Minibinder variants against O-acetyl-ADP-ribose deacetylase

The target is O-acetyl-ADP-ribose deacetylase (Regulator of RNase III) from Actinomycetota.

Target sequence: MEIEVVQADITSVEVDVVVTAANSPLIGGGGVDGAVHRVAGPELLKALRPLAPCPVGGAVITPAFRFPPPVRHVVHAVGPRYGVDEPAAELLAGAYRASLALADQVGAESIAFPSLSTGAFQYPRMQACDVSVRALRSATTTVRRCLLVALDLKTARFWERALAR

Starting binder sequence: MAEELLAMLSVLHEMVQDQMDVANPEEYAELVPLMKAVVQLLYGVQDHRHEPDFDGQAYYEKIVAVKAEVEAKIADIRGR

Structure prediction before any mutation:
């Protein structure tokens, strides 16, 4: 699987599966998850209701609804709240692996990830990037292309450092 | 009151995060419990700020104590 870092809006990238940074109740919120819900439209929340709650360290998958092609599915990954959900590194890695497993089940060739848990869930950005790259590199997957989509320059730089190891 | 507490916690969070960004493994390990203390106070204010029994003064006192610990740890690390 090829892994590439881009600085972009995750709702505008051209991949088969977009991953959003979800909460366990799957109710939406701000940040990346708010943007994903706005693009997908109101059917997303309706599809999520029977899937809730999603355990921390897990993920669920829905259709992408109003997302423009090529996006066909959204994965709703639940990372840990730093300082609350333990063991945090294992739970964060689990959210990345669960997302890839769901992408495999729908035959996706490409996936885009935000930095899970580094927004409202306060995971320190450098360690989160290290955990994500280790989890993605160790995964067995049929996904061929993975985009790590950074909103800011520091996150992009830490992902590039993690990939350079 | 809650807005002031959140602003104080945002500053502390950024101070610890910035030090963690440049820390070696030993320094990083020392900063982990302080970051957890900061984020737990942040969650506490966020989750309880609208409750009728919200004790802003109790949170303020805890934040001041954690702030002193954060500042002392960062000064210690920078003096090595």
């Amino acid at each position: 699987m090829e892994i590439e870092v881009v600085q972009a809006d995750i709702t505008s990238v051209e991949v088969d599966v977009v991953v959003t940074a979800a909460n366990s109740p799957l109710i939406g919120g701000g940040g990346v998850d708010g943007a994903v819900h706005r693009v997908a439209g109101p059917e997303l929340l309706k599809a999520l209701r029977p899937l809730a709650p999603c355990p921390v360290g897990g993920a669920v998958i829905t259709p992408a609804f109003r997302f423009p092609p090529p996006v066909r599915h959204v994965v709703h990954a639940v990372g840990p709240r730093y300082g609350v959900d333990e063991p945090a590194a294992e739970l964060l890695a689990g959210a990345y692996r669960a997302s890839l497993a769901l992408a495999d089940q729908v035959g996706a060739e490409s996936i885009a990830f935000p930095s899970l848990s580094t927004g409202a869930f306060q995971y320190p950005r450098m360690q989160a990037c290290d955990v994500s790259v280790r989890a993605l590199r160790s995964a067995t997957t049929t996904v061929r292309r993975c985009l790590l989509v950074a909103l800011d320059l520091k996150t992009a730089r830490f992902w590039e450092r993690a990939l350079a190891r | 009151m809650a807005e002031e507490l959140l602003a104080m916690l945002s500053v502390l969070h950024e101070m610890v995060q910035d030090q963690m960004d440049v820390a070696n493994p030993e320094e990083y390990a020392e900063l982990v419990p302080l970051m957890k203390a900061v984020v737990q106070l942040l969650y506490g204010v966020q989750d309880h700020r609208h409750e009728p029994d919200f004790d802003g003064q109790a949170y303020y006192e805890k934040i001041v104590a954690v702030k002193a610990e954060v500042e002392a740890k960062i000064a210690d690390i920078r003096g090595r």

All structures here, and all verdicts on how a change affects binding, are computed rather than measured.

Round 1 makes the change V39I in the binder's second helix and is predicted to impair binding severely. V39 rests against the target's Y82 and Q122, whereas the isoleucine variant cannot be placed reliably on the target. Isoleucine is only one carbon larger, which suggests little room for extra hydrophobic bulk. The starting design remains the running best.

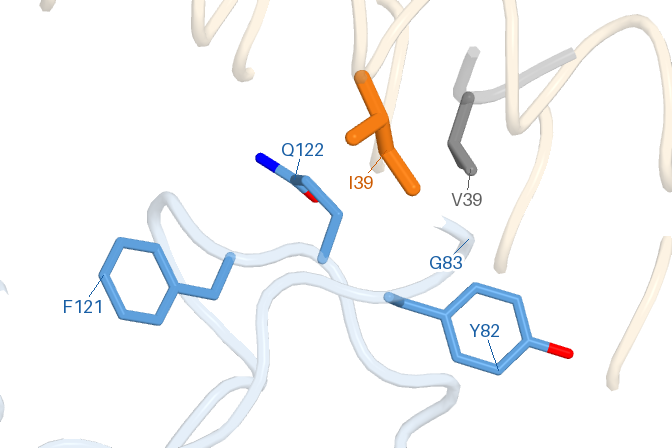
V39I near target Y82, G83, F121 and Q122, with the old side chain in gray, the new one in orange and target residues in blue. The close-ups each come from a single predicted structure, whose polar contacts are dashed; the discussion ignores those that don't recur across predictions.

Round 2 tries Y43L, a turn further along, and it too is predicted to impair binding greatly. Y43 lies against target R81, V84 and Q122 and hydrogen bonds to the backbone of Y82 and F121. Leucine has neither the ring nor the hydroxyl, and the variant yields no dependable model of the complex. The change is dropped.

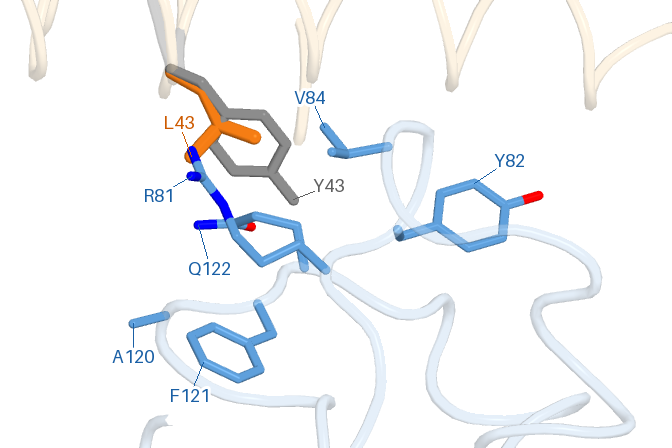
Y43L, with the variant laid onto the earlier design's pose, near target R81, Y82, V84, F121 and Q122.

In round 3, L42N is predicted to improve binding. Leucine at this second-helix position simply leans on target Q122, while asparagine hydrogen bonds to it, and a polar partner plausibly suits the glutamine better. Nearby, binder H13 moves its hydrogen bond from the side chain of Q122 to its backbone, and binder Y43 loses contact with Q122. L42N is carried forward.

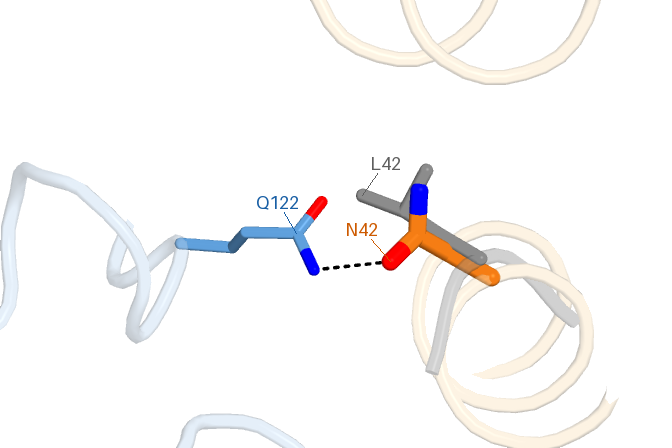
L42N beside target Q122.

Round 4, K36F, is predicted to impair binding sharply. From the second helix, K36 lies along target Y82 and G83 and forms a salt bridge with E86. The variant docks differently, with F36 against target I27. Phenylalanine cannot make the charge pair, which may be what helps hold the original orientation. The running best keeps K36.

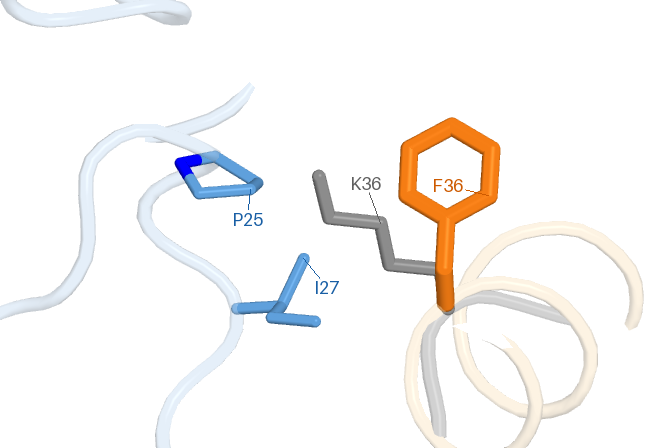
K36F, with the old binder laid onto the new pose, near target P25 and I27.

Round 5 brings Y43F, which is predicted to improve binding. Removing the hydroxyl costs a hydrogen bond to the backbone of target F121, but the ring now meets F121 directly while staying against R81 and V84. The salt bridge from binder E14 to target R125 also goes. This site appears to value the fit of the ring above the hydroxyl's bond. Y43F joins L42N in the running best.

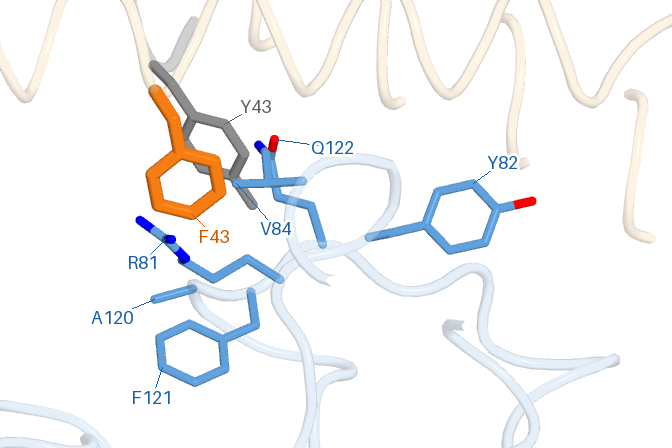
Y43F among target R81, Y82, V84, A120, F121 and Q122.

V32F, in round 6, is predicted to impair binding heavily. V32 sits on the second helix and only grazes target Y82, and with phenylalanine there the binder's placement becomes uncertain. A large ring may crowd this edge of the interface, though no contacts are available to confirm it. V32 stays.

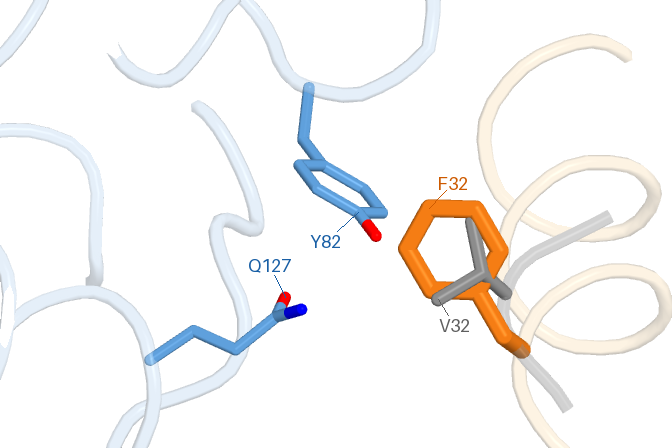
V32F near target Y82 and Q127.

Round 7 combines V39E with F43W, and the pair is predicted to impair binding severely. V39 touches target Y82 and Q122, and F43 touches R81, V84 and F121, but the variant has no trustworthy bound arrangement. A partly buried charge, an oversized ring or both could be responsible. Neither change is kept.

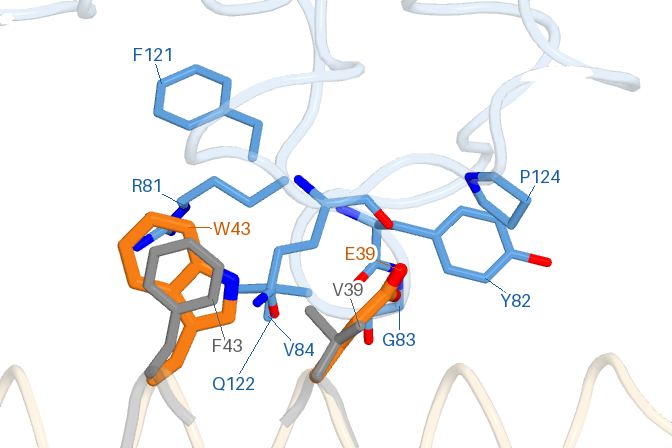
V39E and F43W, with the variant laid onto the earlier design's pose, near target R81, Y82, V84, F121 and Q122.

In round 8, F43A is predicted to impair binding. Alanine hardly reaches target R81 and V84 and no longer meets F121. A salt bridge appears between binder D47 and target R81, but it seems not to make up for the missing ring. The running best retains F43.

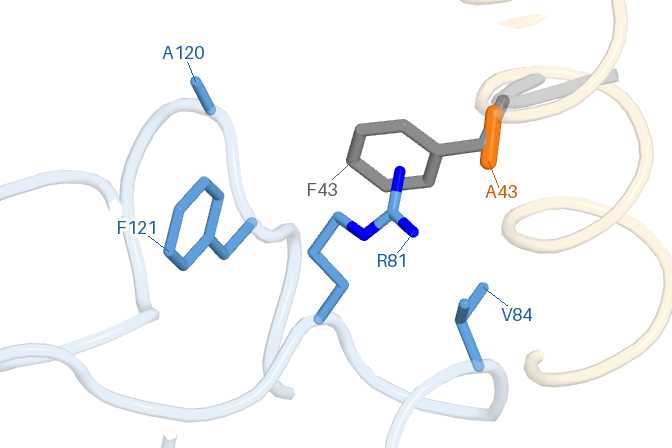
F43A near target R81, V84, A120 and F121.

Round 9 restores the starting leucine with N42L and is predicted to impair binding. The residue still touches target Q122 but cannot hydrogen bond to it. Binder H13 shifts its bond back to the side chain of Q122, and binder M35 loses contact with target P124. New contacts, from binder F43 to target Q122 and from binder D47 to target R81, apparently do not compensate. This agrees with round 3, and N42 stays.

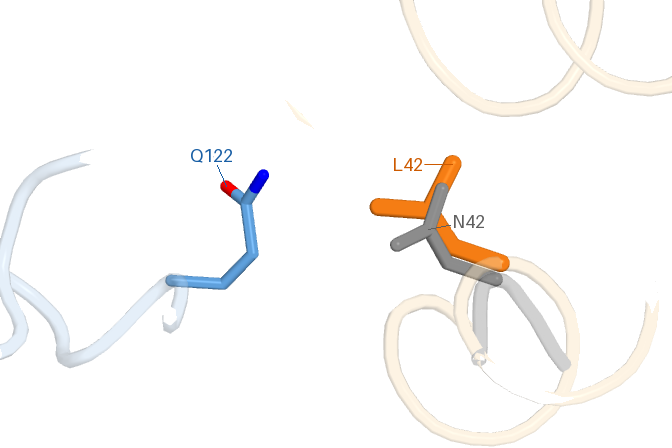
N42L beside target Q122.

Round 10 pairs M35F with F43W, both on the second helix, and is predicted to impair binding greatly. Both new rings keep their predecessors' target partners, Y82 and P124 for position 35 and R81, V84 and F121 for position 43, and W43 adds a hydrogen bond to the backbone of Y82. Binder E14 gains salt bridges with target R125 and K154, and binder Y28 a hydrogen bond to target Q127. Against that, binder M20, D21 and K36 lose their links to target P124, K154 and G83, respectively. These mixed shifts do not explain so large a setback, and neither change can be blamed alone. Both are discarded.

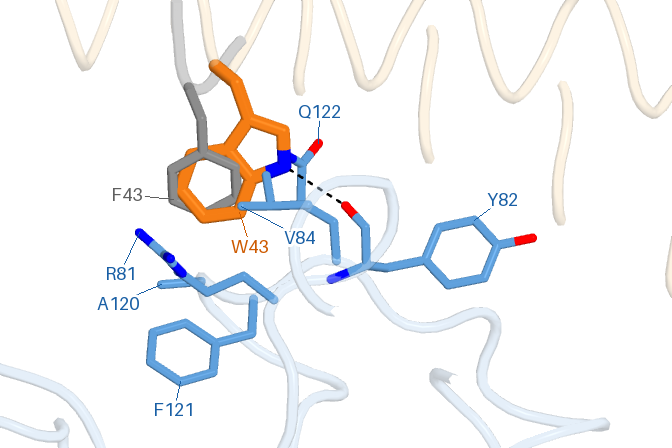
F43W among target R81, Y82, V84, A120, F121 and Q122.

Round 11 pairs H13F with V39N and is predicted to improve binding. On the first helix, F13 stays against target Q122 but gives up histidine's hydrogen bond to its backbone. Where V39 offered only nonpolar contact with target Y82 and Q122, N39 hydrogen bonds to the backbone of both and to the side chain of Q122. Binder D47 also gains a salt bridge with target R81. A compact amide looks well matched to these polar loop groups, although the two changes are not tested separately. Both enter the running best.

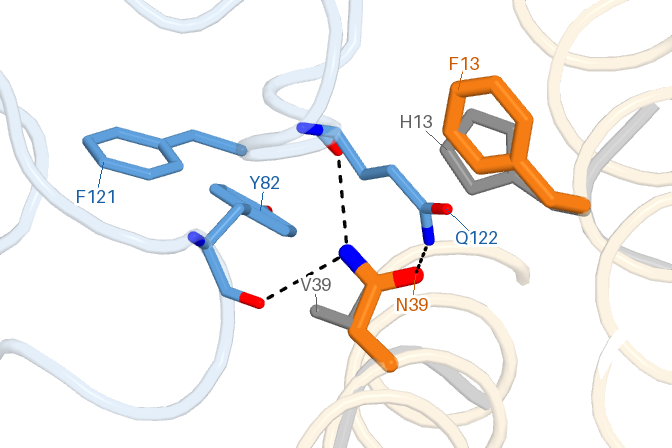
H13F and V39N near target Y82, F121 and Q122.

N42S, in round 12, is predicted to leave binding about the same. In the current running best N42 only brushes target Q122, and serine does likewise. Position 42 may matter less now that binder N39 bonds to that glutamine, or either small polar residue may serve. N42 is retained.

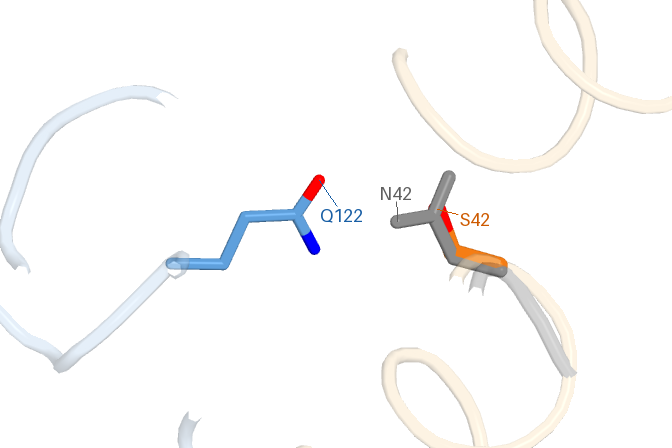
N42S beside target Q122.

Round 13 makes D21N and N39V together, which is predicted to impair binding sharply. D21, on the first helix, forms salt bridges with target R125 and K154 and touches F158. Asparagine removes that charge, while valine removes the amide that bonds to target Y82 and Q122. No reliable complex emerges, so the share of each loss is unknown. The running best is unchanged.

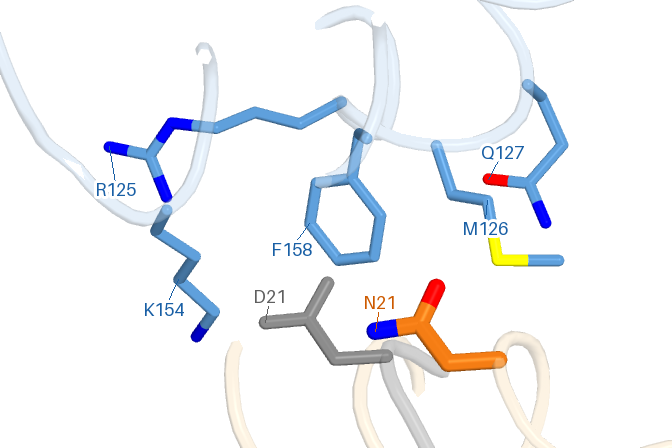
D21N near target R125, M126, Q127, K154 and F158.

In round 14, the combination of D21R and K36Y is predicted to impair binding severely. It takes away the charges that pair binder D21 with target R125 and K154, and binder K36 with target E86. Arginine would also put a positive charge beside two others. Repulsion and lost salt bridges are likely causes, but the variant's position on the target is too uncertain to tell. Neither change is kept.

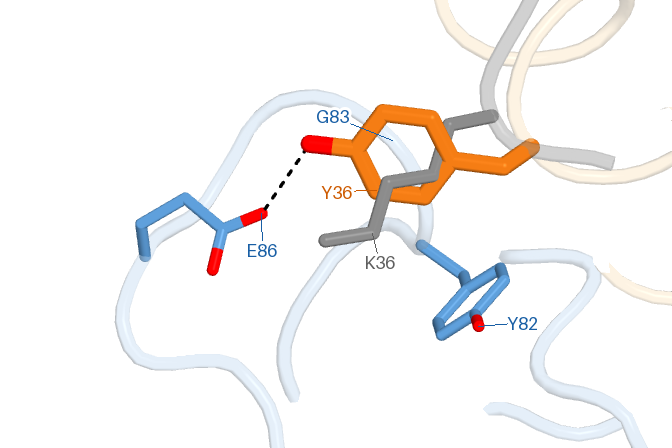
K36Y near target Y82, G83 and E86.

Round 15 shortens a first-helix side chain with Q17N and is predicted to roughly preserve binding. Like glutamine, asparagine lies against target R125 and hydrogen bonds to its backbone, so either amide seems able to reach. Binder D21 picks up additional contact with R125, to no clear benefit. Q17 stays.

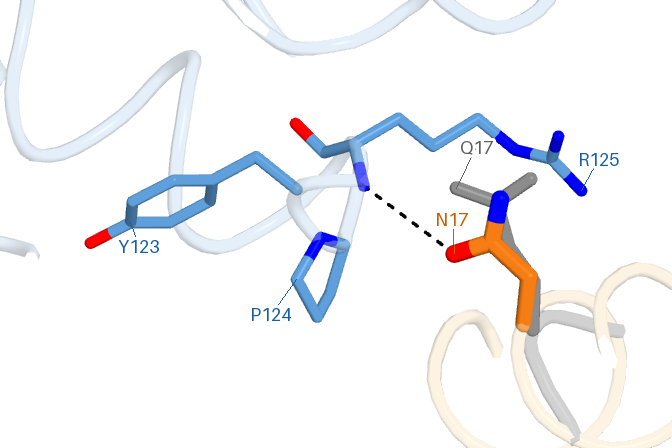
Q17N near target Y123, P124 and R125.

The best design overall is that of round 11, which carries H13F, V39N, L42N and Y43F. Together these are predicted to improve binding greatly over the start, and the interface is modelled with confidence.

Final binder sequence: MAEELLAMLSVLFEMVQDQMDVANPEEYAELVPLMKAVNQLNFGVQDHRHEPDFDGQAYYEKIVAVKAEVEAKIADIRGR

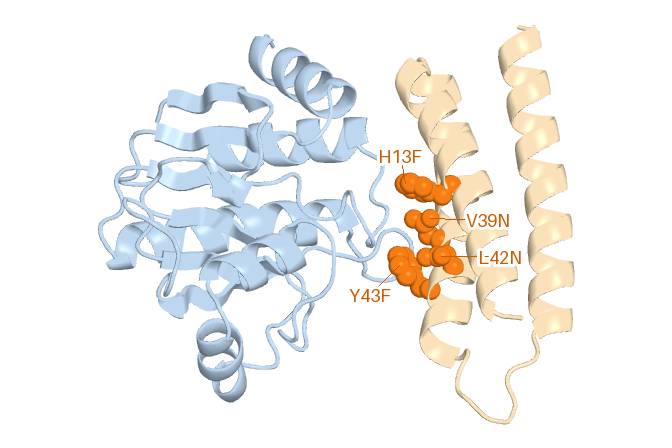
The whole final complex, with the target in pale blue, the binder in pale orange and the side chains that differ from the start as orange spheres.

Against this target, the predictions favor a binder whose second helix meets the target loops around Y82 and Q122 with a mix of polar and aromatic side chains. Binder position 43 does best with phenylalanine against target R81, V84 and F121. Around target Q122, the favored set is asparagine at binder position 39 together with phenylalanine at 13, plus a small polar residue at 42. On the first helix, either amide at 17 can bond to the backbone of target R125.

The best model also matches charges, with binder D18 and D21 facing target R125 and K154, binder K36 facing target E86, and binder D47 facing target R81. Binder M20, Y28 and M35 supply nonpolar contact, and binder Q40 bonds to the backbone of target G83, though none of these four is varied alone. The predictions argue against extra hydrophobic bulk at binder positions 32 and 39, leucine at 42, leucine or alanine at 43, and an aromatic ring in place of K36. Tryptophan at 43, phenylalanine at 35, glutamate at 39 and loss of the acid at 21 also look best avoided, with the caveat that each appears only alongside another change.